The target is an archaeal nucleotidyl transferase, with this sequence: MKAIILAGGRGKRLKPVTDYVPKPLVPIKNIPIIEWQIRYLKKFGIKEVIICTGYKTEMIENHLNMKDIGIKIKFSIEKTPLGTGGAIKKAGKMINEKSFFVLNGDTITNIDLKKLQKKKNAIAAIELRTKYGILETDDDKILNFREKKEISDTWMNAGIYHLEKTVLKELPDKGDIEKTVFPKYAKKGTLNTVKFKNTKWYSVDSFKDMEECALEIEKIIK

The site joins the target's Lys15, Pro16, Tyr20 and Pro27 to a helix bearing Phe207, Lys208 and Glu211.

The binder is a nanobody, which starts as: QLQLQESGPGLVKPSETLSLTCTVSGGSSSSRLRFVGWIRQPPGKGLEWIGHILVTDFILYNPSLENRVTISVDTSKNQFSLKLSSVTAADTAVYYCARIDKSEGGFAHRGQGTLVTVSS

Here is the predicted structure of the unmutated complex.
């Protein structure tokens, strides 16, 4: 089983650091984000990872080539931004297997890939999260105030996919999978989900996200 | 309000070590020394990032400087320091200590800066 990591972003909210260090190499608890993601994939028996890169690719290659992480690493280098669909299509040329995983480059999680693998063309879903307080109301009265809680029975895209190889033929050379293949498959009833509750999940986009993630990351990626 | 103040010698000889201290006052004592670090502006050029203290005691450096730079923390004095070894005239700059905006990135607070000249 192979996995693609979409690691081509600029990380604008991690400036000034990302002006000099690409986001995948920004560390949490002294370990680069990309290495945490590779450790997660390795834990689930992934044998090869294809890393989609664009910004400061040479630094990422040099860093990972100097380490024996115990997993085969390949790079899919984008000279121009291709979008998520274009990136997956290009990296997918290195995939001979019937299916593969895709992981967003900013996602740190303990989502169980073995459960996700049981569904074809599936998006991992978690309960929607808010960074604001949740109000339960009756007319103008607040009945319950909850801080930064998950919203029950509302499901969000966790940024991890299990895709059949046949999806690659339908992806654009440039464009996002979320705007092309996913809506199309949803209309046909052929886009599946696996729902996860009581899981840890972080999208690391800011230093605040890094700070919050760092408190739990060693528990997330044992 | 968080305030940052640079201090240290304004003149350093070539091949020696530039040493600066930033004293931090105001703000919450538990967060005072988080996401703080050093930048510089050489004459006629833009700002160059040197390094920052991120989460806990982890410090990240500009790769072009990392083999010459050390940032140290003294929590008892609410201070952090910069040492830049083997300086040349190219290291002449206004040096600032600064805090990163955790949500948006970039510099939320910056000291007034101190000019350090590398000269014989």
């Amino acid at each position: 089983m192979k996995a693609i990591i979409l690691a081509g972003g600029r990380g604008k909210r991690l400036k000034p650091v990302t002006d000099y260090v690409p986001k995948p190499l920004v560390p949490i608890k002294n370990i680069p984000i990309i290495e945490w993601q590779i450790r997660y994939l390795k834990k689930f028996g992934i044998k090869e990872v294809i890393i989609c890169t664009g910004y400061k690719t040479e630094m990422i290659e040099n860093h990972l080539n100097m380490k024996d992480i115990g997993i085969k690493i390949k790079f899919s280098i984008e000279k121009t931004p291709l979008g998520t669909g274009g990136a997956i299509k290009k990296a997918g040329k290195m995939i001979n297997e019937k299916s593969f995983f895709v992981l967003n480059g900013d996602t740190i999680t303990n989502i169980d890939l073995k459960k996700l693998q049981k569904k074809k063309n599936a998006i991992a879903a978690i309960e929607l999260r808010t960074k604001y307080g949740i109000l339960e109301t009756d007319d103008d009265k607040i009945l319950n105030f909850r801080e930064k809680k998950e919203i029950s029975d509302t499901w969000m895209n966790a940024g991890i996919y299990h895709l059949e190889k046949t999806v690659l033929k339908e992806l654009p050379d440039k464009g996002d999978i979320e705007k092309t293949v996913f809506p199309k498959y949803a209309k046909k009833g052929t886009l599946n989900t696996v729902k996860f509750k009581n899981t840890k999940w972080y999208s690391v986009d800011s230093f605040k996200d890094m700070e919050e993630c760092a408190l739990e990351i060693e528990k997330i990626i044992k | 309000q968080l305030q940052l103040q640079e201090s240290g010698p304004g003149l350093v000889k070539p091949s020696e070590t530039l040493s600066l201290t930033c004293t931090v006052s105001g703000g919450s004592s538990s967060s005072r020394l988080r996401f703080v670090g050093w930048i510089r502006q050489p004459p006629g050029k833009g700002l160059e990032w040197i390094g920052h203290i991120l989460v806990t005691d982890f410090i990240l450096y500009n790769p072009s400087l990392e083999n010459r730079v050390t940032i140290s923390v003294d929590t008892s004095k609410n201070q952090f320091s910069l040492k830049l070894s083997s300086v040349t005239a190219a290291d002449t700059a206004v040096y600032y200590c600064a805090r990163i905006d955790k949500s948006e990135g970039g510099f939320a607070h910056r000291g007034q800066g101190t000019l350090v000249t590398v000269s014989s």

Numbering runs sequentially along each chain, without an antibody scheme, and all mutations are in the binder. Every structure here is predicted, and every outcome reflects a computed assessment of the interface, not a measurement.

## Round 1

Q: What does alanine in place of Ile100, in CDR3, do?

A: It comes out far behind in the prediction. Isoleucine rests against the target's Pro16 and Phe207, whereas the variant cannot be placed reliably, perhaps because alanine leaves a hydrophobic gap.

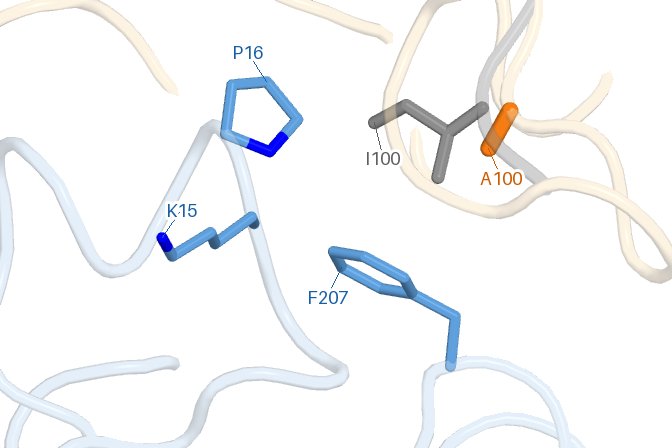
Alanine (orange) in place of Ile100 (gray), overlaid on the earlier pose, with target Lys15, Pro16 and Phe207 in blue. These views use one predicted model apiece and draw its polar contacts as dashes; some don't hold up in repeat predictions, and the text doesn't count them.

## Round 2

Q: How does histidine in place of Phe35, in CDR1, fare?

A: It underperforms badly in silico. Phenylalanine packs against target Phe207 and Glu211. With histidine the binding mode is uncertain, suggesting that a smaller, polar ring suits this patch poorly.

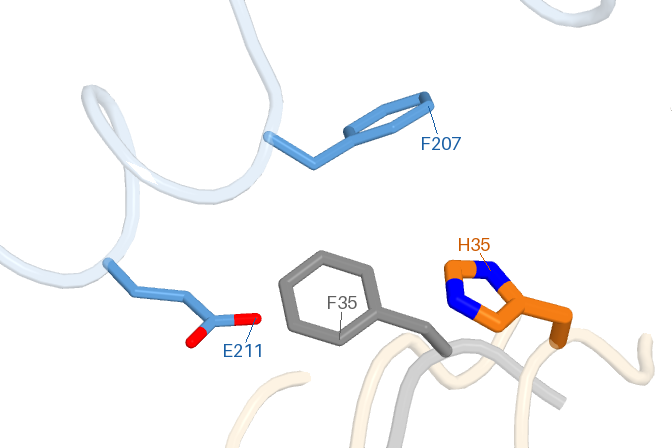
Histidine in place of Phe35, with target Phe207 and Glu211.

## Round 3

Q: What about arginine in place of Gly106, in CDR3?

A: This is predicted to be very damaging. Glycine forms a backbone hydrogen bond with target Lys15, and the variant yields no dependable complex. A side chain may obstruct that close approach.

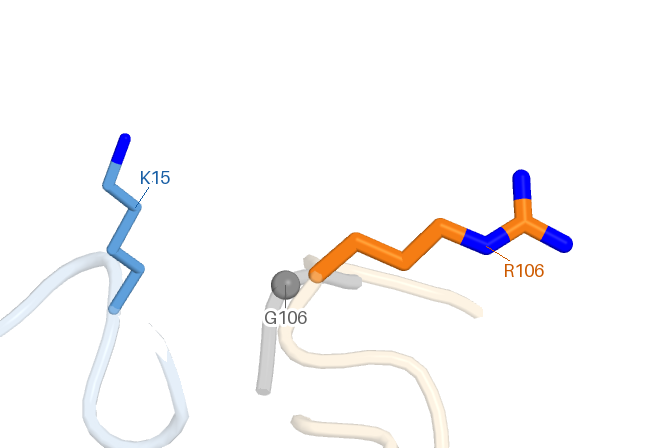
Arginine in place of Gly106, overlaid on the earlier pose, with target Lys15.

## Round 4

Q: What follows from glycine in place of Ser103, in CDR3?

A: The variant falls far behind in the prediction. Serine only grazes target Arg13, Ser206 and Lys208, so contacts hardly explain why the placement becomes uncertain. Glycine may loosen the loop.

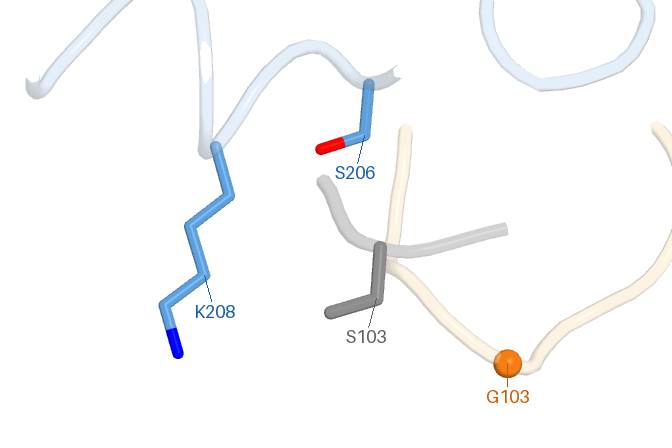
Glycine in place of Ser103, overlaid on the earlier pose, with target Ser206 and Lys208.

## Round 5

Q: How does aspartate in place of Tyr61, in CDR2, compare?

A: It underperforms in silico. Tyrosine brushes target Val21, while aspartate makes no consistent contact. The binder's Pro63 also loses its packing against target Tyr20, so the effect may be indirect.

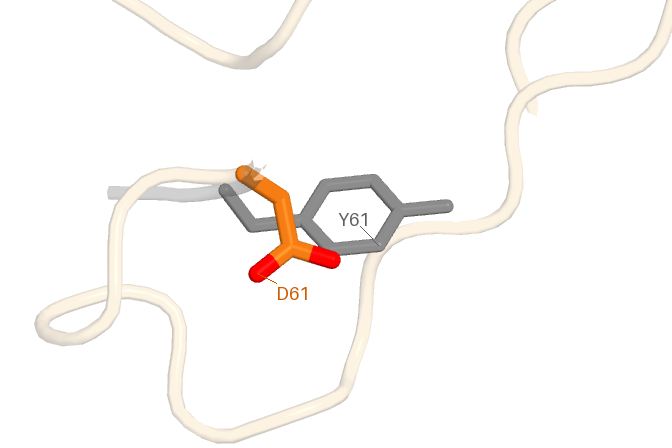
Aspartate in place of Tyr61, with no target residue near enough to draw.

## Round 6

Q: What happens with isoleucine in place of Leu54, in CDR2?

A: It comes out far ahead in the prediction and becomes the best design so far. Isoleucine keeps leucine's contact with target Phe207 and adds Glu211. The binder's Phe35, His52 and Phe58 gain contacts with target Lys208, Phe207 and Ile28, respectively, though some others lapse. The different branching may seat the binder better against the helix.

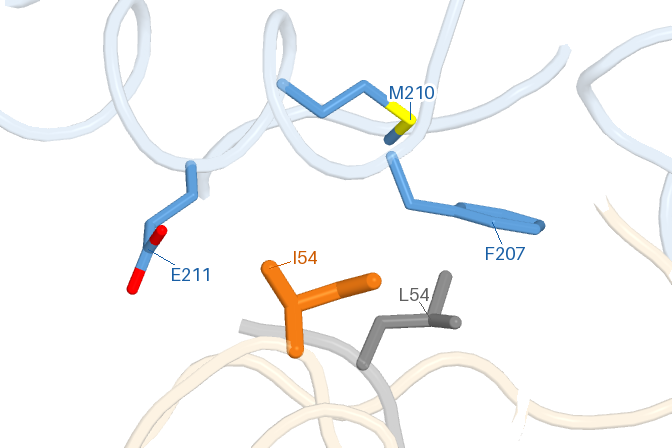
Isoleucine in place of Leu54, with target Phe207, Met210 and Glu211.

## Round 7

Q: What does tryptophan in place of Ile54 do?

A: It is predicted to be severely damaging. Isoleucine's fit against target Phe207 and Glu211 gives way to an unreliable model, probably because the ring is too bulky.

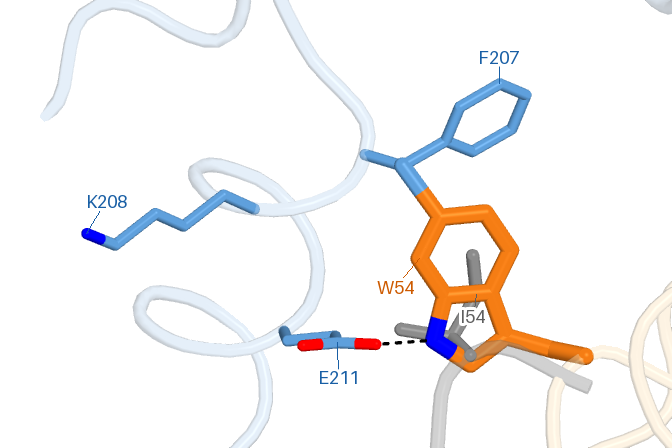
Tryptophan in place of Ile54, with target Phe207, Lys208 and Glu211.

## Round 8

Q: How does glutamate in place of Ser103 fare?

A: It outperforms the best design so far in silico and is kept. Where serine skims the surface, glutamate makes a backbone hydrogen bond to target Arg13 and salt bridges with Arg13, Lys131 and Lys208. Negative charge plausibly complements this basic patch.

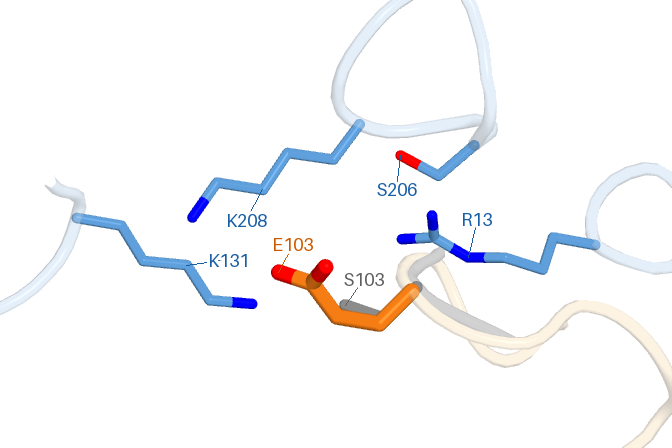
Glutamate in place of Ser103, with target Arg13, Lys131, Ser206 and Lys208.

## Round 9

Q: What about glutamate in place of Val55, in CDR2?

A: This variant comes out behind in the prediction. Valine lies against target Glu211, whereas glutamate only brushes target Leu215. The two acidic side chains may repel each other.

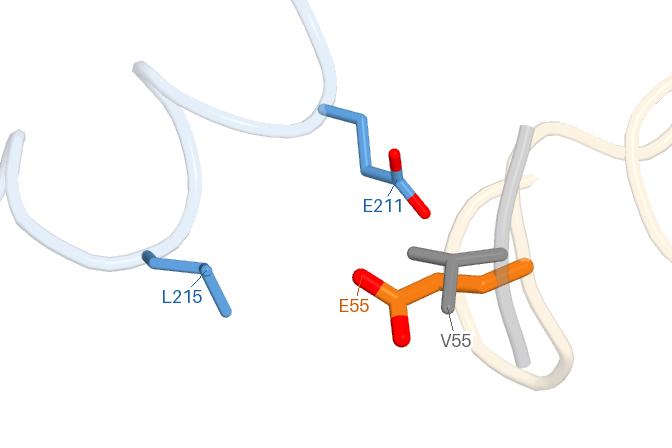
Glutamate in place of Val55, with target Glu211 and Leu215.

## Round 10

Q: What follows from lysine in place of Ile54?

A: The design underperforms heavily in silico. Isoleucine covers target Phe207 and Glu211, but lysine gives no trustworthy placement. Burying a charge beside Phe207 likely costs more than pairing with Glu211 could repay.

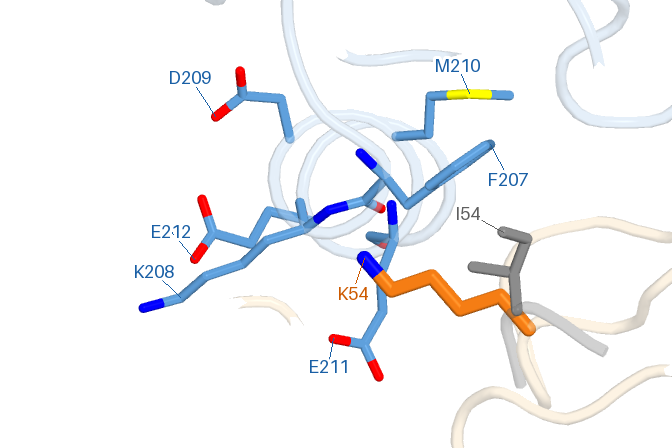
Lysine in place of Ile54, overlaid on the earlier pose, with target Phe207 through Glu212.

## Round 11

Q: How do tyrosine in place of Ile100 and tryptophan in place of Phe107, both in CDR3, fare together?

A: The pair is predicted to be highly damaging. Ile100 meets target Phe207 and Phe107 meets target Pro16, and enlarging both leaves the complex uncertain. Crowding is plausible, but neither mutation can be singled out.

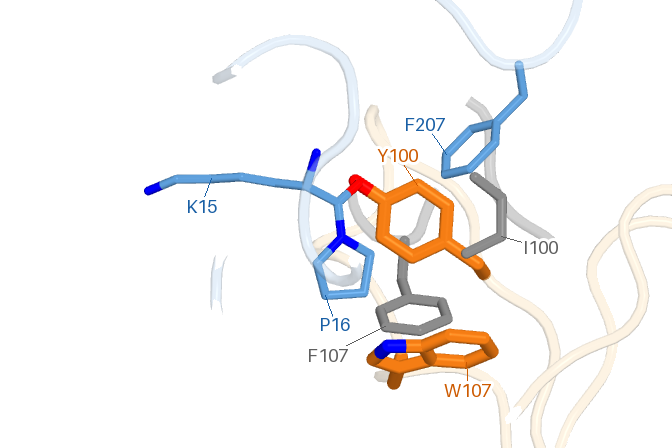
Tyrosine in place of Ile100 and tryptophan in place of Phe107, with target Lys15, Pro16 and Phe207.

## Round 12

Q: What about serine in place of Val55, with tyrosine in place of Phe107?

A: Together they are predicted to be advantageous, and both are carried forward. Serine touches target Glu211 more lightly than valine, and tyrosine retains the ring's contact with target Pro16. These contacts do not explain the gain, and neither mutation earns sole credit.

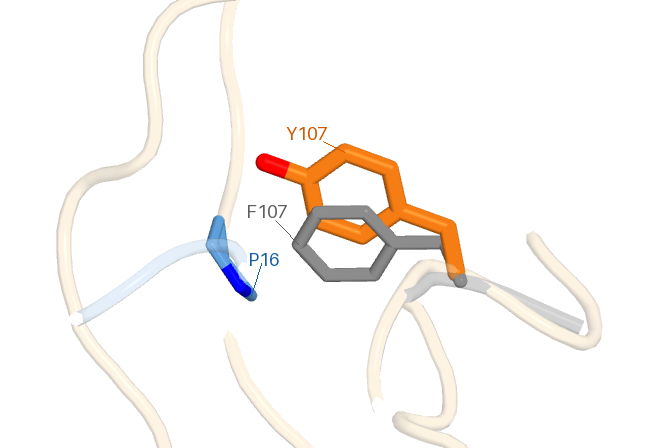
Tyrosine in place of Phe107, with target Pro16.

## Round 13

Q: What happens with lysine in place of Arg34, in CDR1, and aspartate in place of Lys102, in CDR3?

A: The pair comes out about level in the prediction and is not kept. Lys34 preserves the salt bridge to target Glu211 and also packs against it. Asp102 retains the backbone hydrogen bonds to target Phe207 and Lys208, suggesting that positive charge is dispensable here.

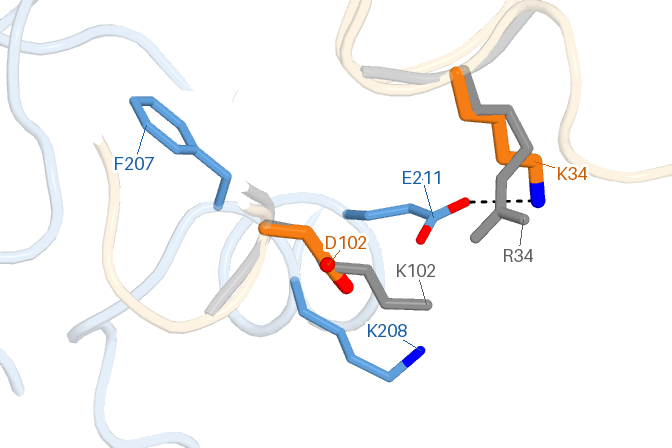
Lysine in place of Arg34 and aspartate in place of Lys102, with target Phe207, Lys208 and Glu211.

## Round 14

Q: How does leucine in place of Lys102 compare?

A: It underperforms sharply in silico. Its own contacts with target Phe207 and Lys208 match lysine's and cannot explain the drop. Despite gains elsewhere, the binder's Phe35 loses target Lys208, and its Leu60 loses target Phe207 and Met210, hinting at a poorer fit along the helix.

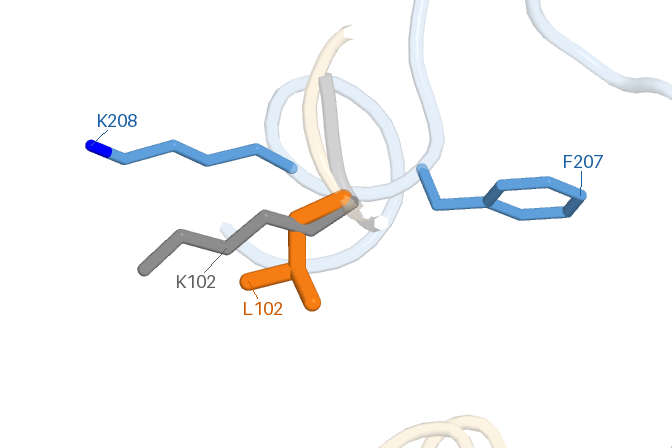
Leucine in place of Lys102, with target Phe207 and Lys208.

## Round 15

Q: What does aspartate in place of Glu103 do?

A: It is predicted to be tolerated, with little change, so glutamate stays. Both acids merely graze target Arg13, Ser206 and Lys208 in these models, so the salt bridges of round 8 are not a dependable feature.

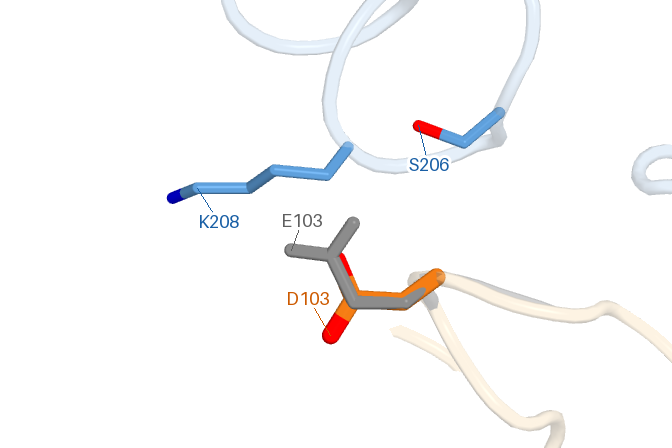
Aspartate in place of Glu103, with target Ser206 and Lys208.

## Round 16

Q: How does proline in place of Gly106 fare?

A: The prediction puts it far behind. Glycine bonds to the backbone of target Lys15, while the variant has no reliable placement. Proline is rigid and lacks an amide hydrogen, but arginine's similar result suggests a broader need for glycine's small size or flexibility.

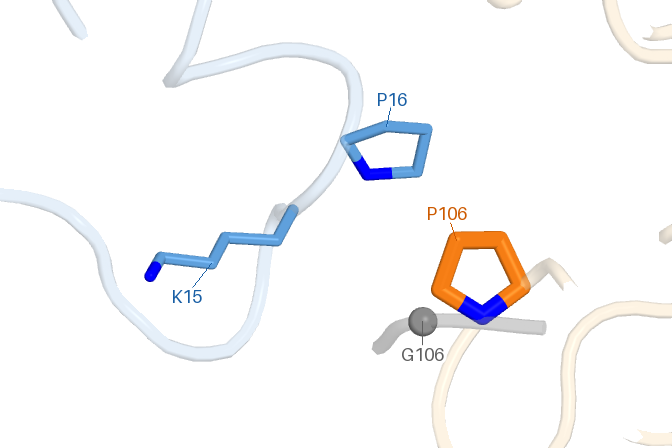
Proline in place of Gly106, overlaid on the earlier pose, with target Lys15 and Pro16.

## The best design overall

The design from round 12 comes out far ahead of the start in the prediction, carrying Ile54, Ser55, Glu103 and Tyr107: QLQLQESGPGLVKPSETLSLTCTVSGGSSSSRLRFVGWIRQPPGKGLEWIGHIISTDFILYNPSLENRVTISVDTSKNQFSLKLSSVTAADTAVYYCARIDKEEGGYAHRGQGTLVTVSS

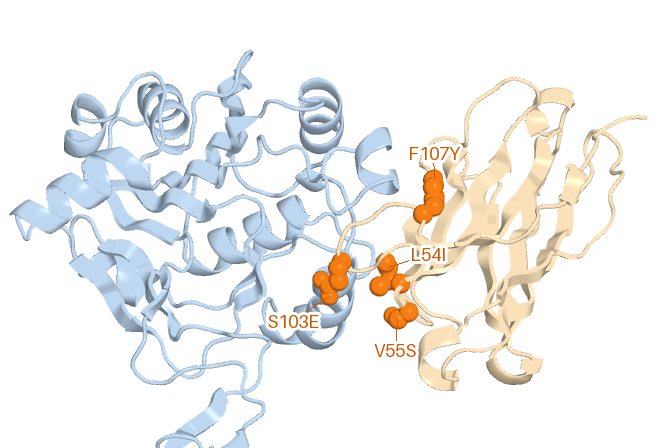
The final complex, with the target pale blue, the binder pale orange and the changed side chains as orange spheres.

The predictions favor closely fitted hydrophobic residues around target Phe207: phenylalanine at binder position 35 and isoleucine at 54 and 100. The binder's Trp49 and Tyr107 cover target Pro16, and its Phe58 and Leu60 cover target Pro27 and Met210, though positions 49, 58 and 60 are untested. CDR3 adds backbone hydrogen bonds through Lys102, Gly105 and Gly106.

Around this core, the models favor an acid at 103 and accept either arginine or lysine at 34, facing target Glu211. Serine at 55 is favored in combination with tyrosine at 107. They argue against histidine at 35, tryptophan or lysine at 54, acids at 55 or 61, shrinking 100 or enlarging it together with 107, leucine at 102, glycine at 103, and replacing Gly106.